Minibinder mutations against a bacterial MpsC domain protein

The starting design was a 93-residue minibinder that lay with its third and fourth helices against a helical face of the target, an MpsC domain-containing protein of a bacterial Na+-translocating membrane potential-generating system. All structures and binding outcomes here were predicted by computation, and none was measured in an assay.

Target sequence: MVNSTSKESLELEIANVVSRYHREQQGRAPGRIHVTVSGSLVVVLTNEIYTPNEEQLSTTEEGRKLIKSARRELRSLTRDSVHAAIARVCGCPVLRSYWDLDVRVGEQLEAYVLGENLES

Starting binder sequence: SERLRRFIDRLEGASLEEMFRKLEEFFRRLDPNDEQLILFLQVLVEMLQNFLIRMDGDGPDGNPEPPVDDARVKRAIIRLLRLVLEIAERRDD

The predicted pose of the binder on its target:
């Protein structure tokens, strides 16, 4: 029964941290947050991230460009905070991270590279 | 476009709080028929308000947040406003 391991516990803790960041940044919780830990890699996929105003703005190419630029800037400003929070949960430092947003779907992808193997 | 350009220029030297207040004042003066510009600025204001509230509190895990330099926040705001200006100028052409 690998489904109730310390890995699943860690994945839940990371999802809670990410959910709180989304709520603070957007004024609301996102739809679903999927976290996978594999070795030293943490992948976070977050769905339904748009506020009502962003949903409306996303109907045009110009609006989608503006949304992605604005969210990229916010991500850059909060990156150290998010890294610190993930490092505290994982018990080791975050070495680097990656971010992308599918603007048509309102779906965010994050990847974090940790300094240690989290499954050991 | 010209109003937005002059507004951006006037933001230099302003404190972060002053920039936020000036942005909201500028938003109130917009032509109500320019729906896309209004919506973009609504999105920016929402993001900035939420970000500023977070700067005053603990992080999502209950620990103090690492500080974010006001200069970085101001530069991000200016970059986003210049993107809005670029889009607005293309529409004027």
């Amino acid at each position: 029964m690998v489904n109730s391991t310390s890995k699943e516990s860690l994945e839940l803790e990371i999802a809670n941290v990410v959910s709180r960041y989304h709520r603070e940044q957007q004024g609301r919780a996102p739809g679903r947050i999927h976290v996978t830990v594999s070795g030293s890699l943490v992948v976070v996929l977050t769905n339904e991230i748009y506020t009502p105003n962003e949903e409306q703005l996303s109907t045009t190419e110009e609006g989608r460009k503006l949304i992605k630029s604005a969210r990229r800037e916010l991500r850059s400003l909060t990156r150290d905070s998010v890294h610190a929070a993930i490092a505290r949960v994982c018990g080791c430092p975050v070495l680097r991270s990656y971010w992308d947003l599918d603007v048509r779907v309102g779906e965010q992808l994050e990847a974090y590279v940790l300094g240690e193997n989290l499954e050991s | 476009s010209e109003r937005l350009r002059r507004f951006i220029d006037r933001l230099e030297g302003a404190s972060l709080e002053e920039m936020f207040r000036k942005l909201e004042e500028f938003f109130r003066r917009l032509d109500p028929n320019d729906e896309q510009l209004i919506l973009f600025l609504q999105v920016l204001v929402e993001m900035l308000q939420n970000f500023l509230i977070r700067m005053d509190g603990d992080g999502p895990d209950g620990n103090p947040e690492p500080p974010v330099d006001d200069a970085r926040v101001k530069r991000a705001i200016i970059r986003l406003l210049r993107l809005v200006l670029e889009i607005a100028e293309r529409r004027d052409d």

Along binder helix 3, L39, F40, V43, M47 and F51 covered a largely nonpolar strip that included target L57, L66, A70, L74 and L77. Helix 4 ran alongside, from target L77 to E62, with a salt bridge between binder R79 and target E73. The connecting loop reached target R20, Y21, S81 and R88. Each variant carried one binder mutation and was compared with the current lead, initially the starting design.

Variant 1. Consider N63K, in the loop, where the asparagine rested against target R88. The mutation was predicted to leave binding much as it was, and the starting design remained the lead. The lysine also lay against R88, suggesting that this contact tolerated a like charge, perhaps because water could screen it.

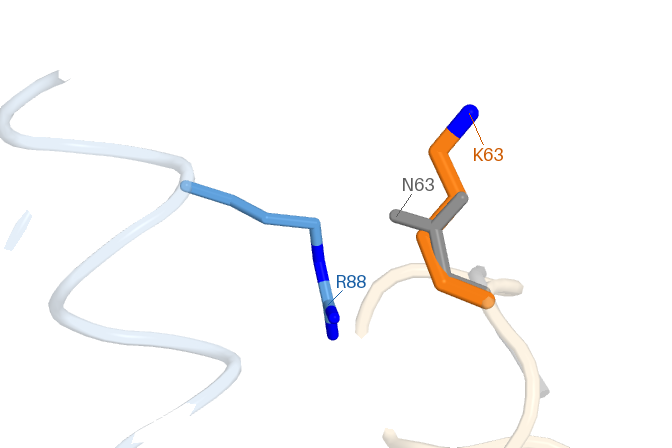
N63K beside target R88, with the old side chain in gray, the new one in orange and target residues in blue. Here and below, any dashes link polar atoms that lie close in one sampled model; a bond that most other predictions lack is treated as absent in the text.

Variant 2. V43Y replaced a helix 3 valine that touched target N53, E54 and L57. It was predicted to be favorable for binding and became the current lead. The tyrosine hydrogen-bonded to target E54, kept L57 and extended to L66, I67 and A70. Binder F40 gained target E62 and G63, and binder L44 gained L66, while binder L39 left target N53 and L57 and binder N50 lost its hydrogen bond to the target Q25 backbone. The ring probably filled nonpolar space beyond valine's reach while offering its hydroxyl to the glutamate.

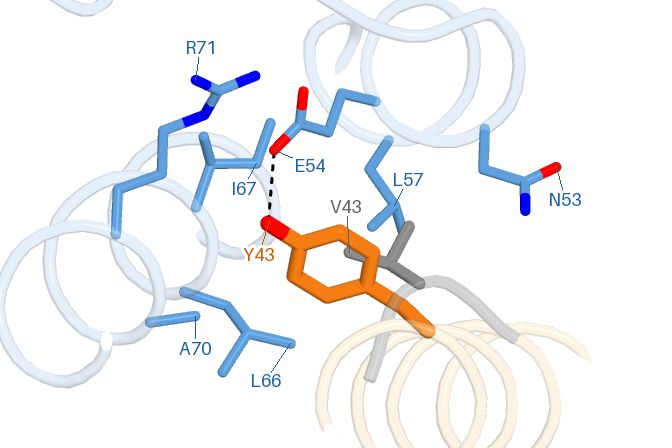
V43Y with target N53, E54, L57, L66, I67, A70 and R71.

Variant 3. The next mutation was D58Q, at a loop aspartate that only grazed target E24. The computed outcome was no real change, so it was not kept. The glutamine found no lasting partner, although binder L39 regained target L57 and binder M47 reached target L74. Removing a negative charge so loosely associated with the glutamate apparently offered little.

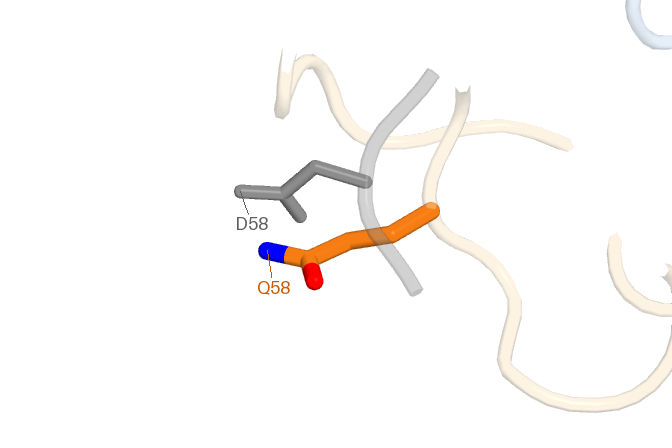
D58Q, with no target residue near enough to be drawn.

Variant 4. Consider M47W, in helix 3, where the methionine lay against target A70. The mutation was predicted to improve binding and joined V43Y in the current lead. The tryptophan hydrogen-bonded to the backbone of target A70 and contacted A70, E73, L74 and L77. Binder L44, F51 and R54 lost touch with target L66, T78 and E24, respectively. The broad indole ring likely more than compensated by covering the leucines while donating a hydrogen bond, which methionine cannot do.

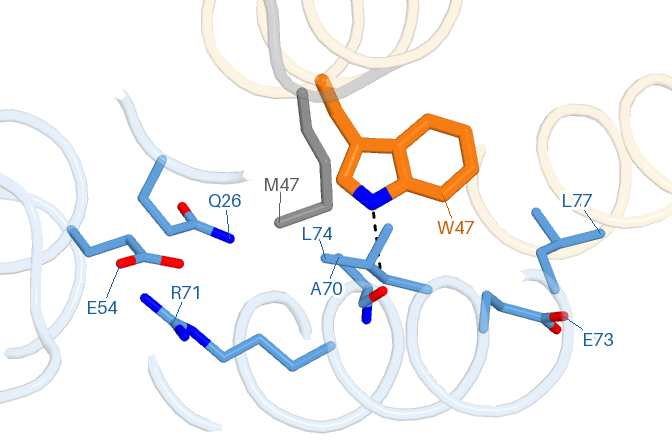
M47W with target Q26, E54, A70, R71, E73, L74 and L77.

Variant 5. P66G removed a loop proline that sat against target S81. It was neutral for predicted binding and was set aside. The glycine made no stable contact, binder E65 lost its hydrogen bond to target S81, and binder W47 lost target L74. Neither the proline's rigidity nor these contacts seemed essential.

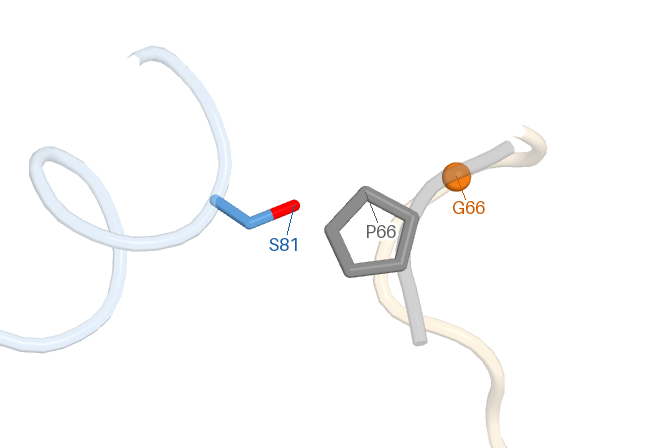
P66G beside target S81.

Variant 6. A mutation was made in helix 3, R54M, where the arginine touched target Q25 and T78. The modelled outcome was about the same binding, and the lead stood. Methionine preserved both contacts, which suggested that they did not need a positive charge.

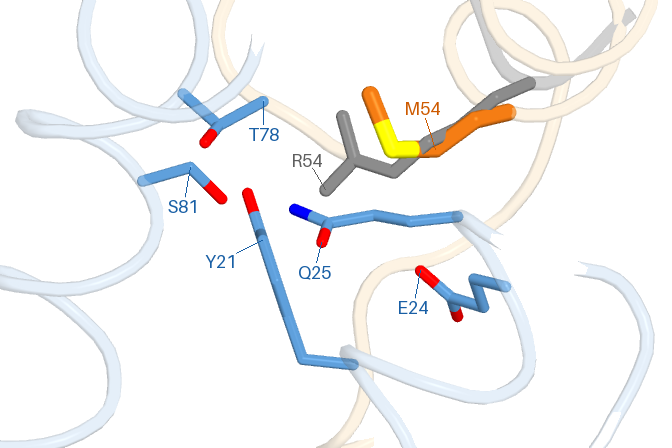
R54M with target Y21, E24, Q25, T78 and S81.

Variant 7. Consider F40Y, which added a hydroxyl to a helix 3 ring lying against target L57, E62, G63 and L66. Predicted binding hardly moved, so phenylalanine stayed. The tyrosine held target L57 and L66 but lost E62 and G63. Keeping an aromatic ring on the leucines may have been sufficient.

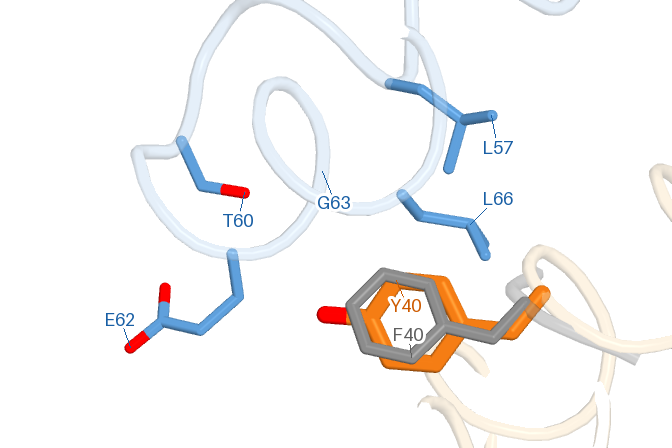
F40Y with target L57, T60, E62, G63 and L66.

Variant 8. R72A shortened a helix 4 arginine that hydrogen-bonded to the backbone of target S76 and leaned on L77. It was computed to be neutral for binding and was not adopted. The alanine lost the hydrogen bond and only brushed L77, so the arginine's interactions probably contributed little overall.

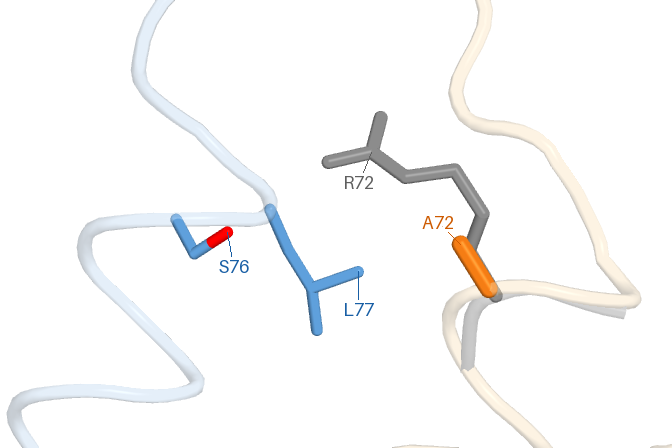
R72A beside target S76 and L77.

Variant 9. The same arginine, with its contacts to target S76 and L77, was changed by R72M. The predicted outcome was essentially no change, and the lead kept arginine. Methionine lay against L77 without the hydrogen bond. Since it fared like alanine, nonpolar bulk seemed to earn little here.

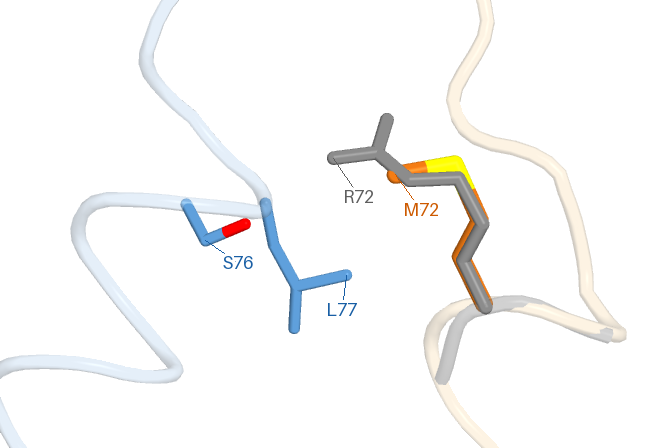
R72M beside target S76 and L77.

Variant 10. Consider E86A, at a helix 4 glutamate in marginal contact with target K65. The mutation was expected to leave binding alone and was not carried forward. The alanine had no consistent target contact. The opposite charges had presumably been too loosely paired to matter.

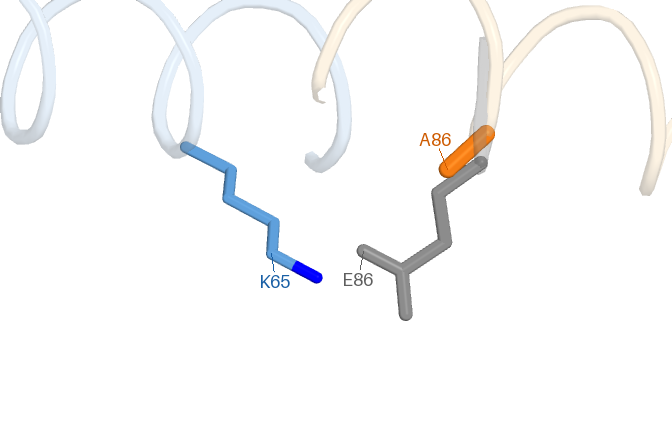
E86A beside target K65.

Variant 11. V84Y enlarged a helix 4 valine that touched target L66. It was predicted to be strongly unfavorable for binding and was discarded. The tyrosine still met L66, and binder I87 and F51 gained target L66 and T78, respectively, but binder F40 lost target L57, E62 and G63. The ring may have crowded the space between the binder helices and displaced F40.

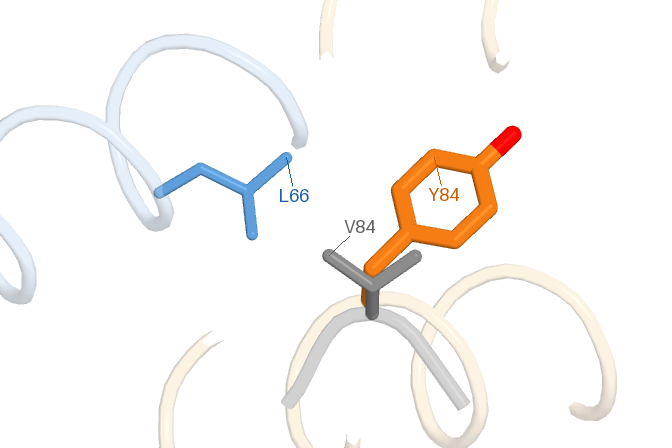
V84Y beside target L66.

Variant 12. Another mutation, E86M, was made at the glutamate that skimmed target K65. The computed outcome was little difference in binding, leaving the lead in place. Like alanine, methionine formed no steady contact, consistent with a position outside the working interface.

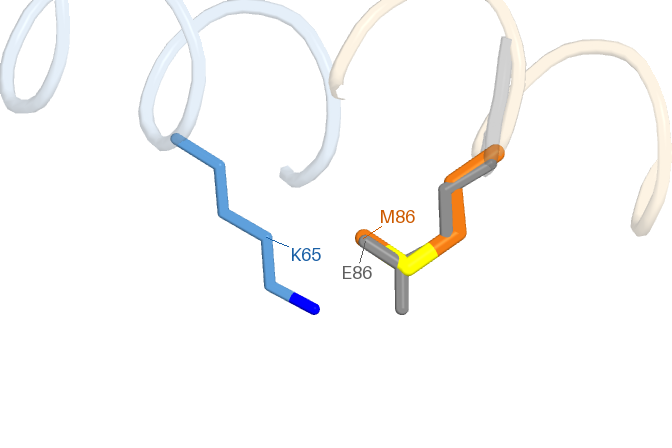
E86M beside target K65.

Variant 13. Consider R54K, which kept the positive charge of the arginine lying against target Q25 and T78. Binding was predicted to stay about level, and arginine was retained. The lysine lost T78 and only grazed target E24 and Q25. Together with the methionine result, this pointed to a permissive position.

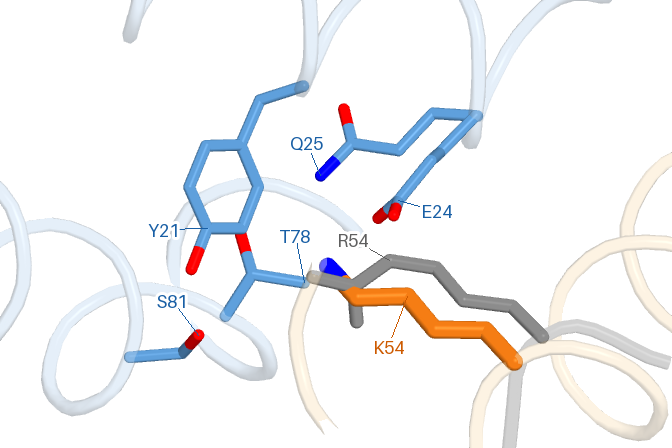
R54K with target Y21, E24, Q25, T78 and S81.

Variant 14. V73A trimmed a helix 4 valine in contact with target L77. It was neutral for modelled binding and was not kept. The alanine still reached L77, binder R72 gained a hydrogen bond to target S76, and binder F51 lost target L74. A methyl group appeared to be enough here.

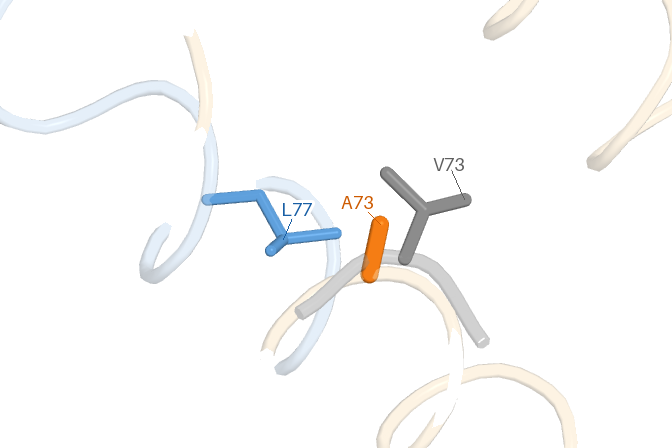
V73A beside target L77.

Variant 15. The loop proline against target S81 was changed by P66D. The predicted outcome was no appreciable change, and proline stayed. As with glycine, the aspartate made no lasting contact and binder W47 lost target L74, again suggesting that little depended on this proline.

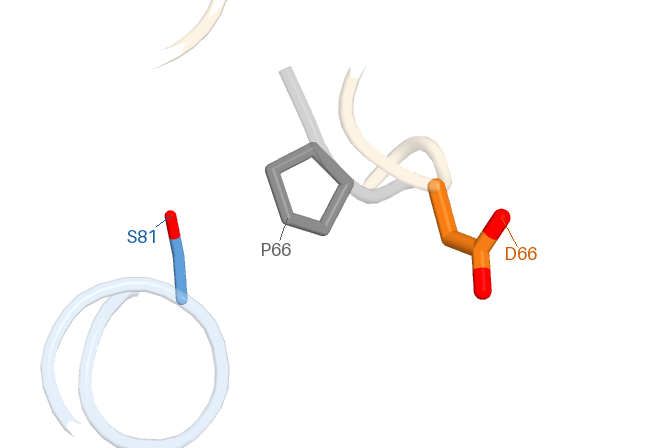
P66D beside target S81.

Variant 16. Consider L80I, at a helix 4 leucine seated against target S69, A70 and E73. The mutation was predicted to worsen binding greatly and was dropped. The isoleucine kept A70 and E73 but lost S69, while binder R79 gained close contact with target E73. These modest shifts did not explain so large a decline. Isoleucine branches nearer the backbone, which may have fitted this site or the helix poorly.

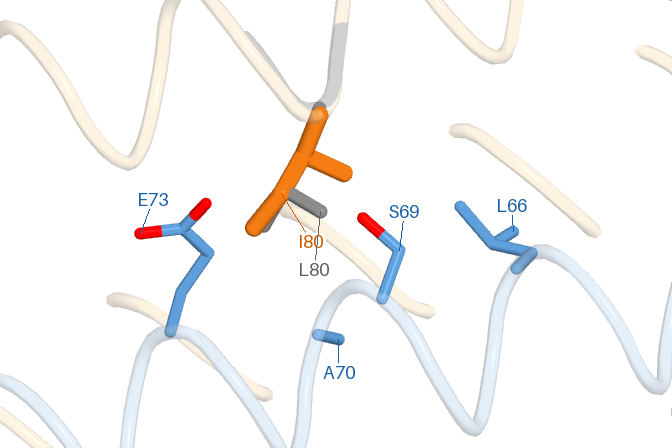
L80I with target L66, S69, A70 and E73.

Variant 17. A76F replaced a helix 4 alanine that touched target E73. It was predicted to be highly unfavorable for binding, and the lead was unchanged. The phenylalanine contacted target A70 and E73, while binder W47 lost both residues, along with its backbone hydrogen bond, and met target Q26 instead. Binder N50 regained its hydrogen bond to target Q25, and binder R79 pressed against target E73. The new ring most likely competed with the tryptophan for the same space.

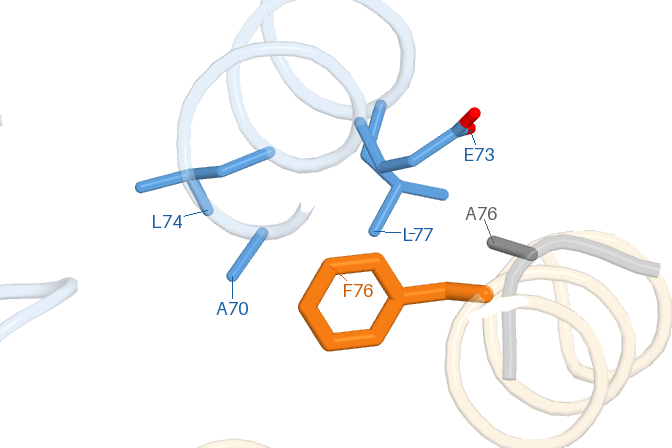
A76F with target A70, E73, L74 and L77.

The best design overall carried V43Y and M47W. It was predicted to bind far better than the starting design, and its interface was modelled with confidence.

Final binder sequence: SERLRRFIDRLEGASLEEMFRKLEEFFRRLDPNDEQLILFLQYLVEWLQNFLIRMDGDGPDGNPEPPVDDARVKRAIIRLLRLVLEIAERRDD

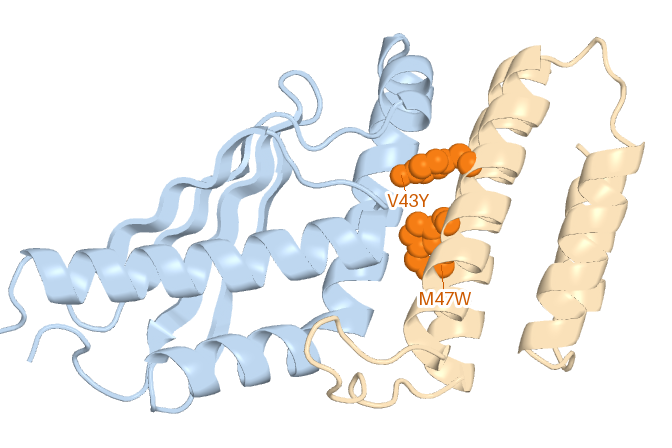
The final complex, with the target in pale blue, the binder in pale orange and the side chains that differ from the start as orange spheres.

For this target, the predictions favored large aromatic side chains on binder helix 3 that combined nonpolar coverage with a hydrogen bond. Binder Y43 covered target L57, L66, I67 and A70 while bonding to E54, and binder W47 covered target L74 and L77 while bonding to the A70 backbone. Beside them, binder position 40 accepted phenylalanine or tyrosine. Binder F51 and the salt bridge from binder R79 to target E73 also remained in the interface, though neither was tested by mutation.

On helix 4, the predictions favored keeping binder A76 and V84 small and position 80 as leucine. They argued against isoleucine at 80 and against aromatic rings at 76 or 84, where added bulk appeared to dislodge the helix 3 contacts. The substitutions tried at binder positions 54, 58, 63, 66, 72, 73 and 86 made little predicted difference, so the modelled interface seemed to depend chiefly on a close fit along the target's nonpolar strip.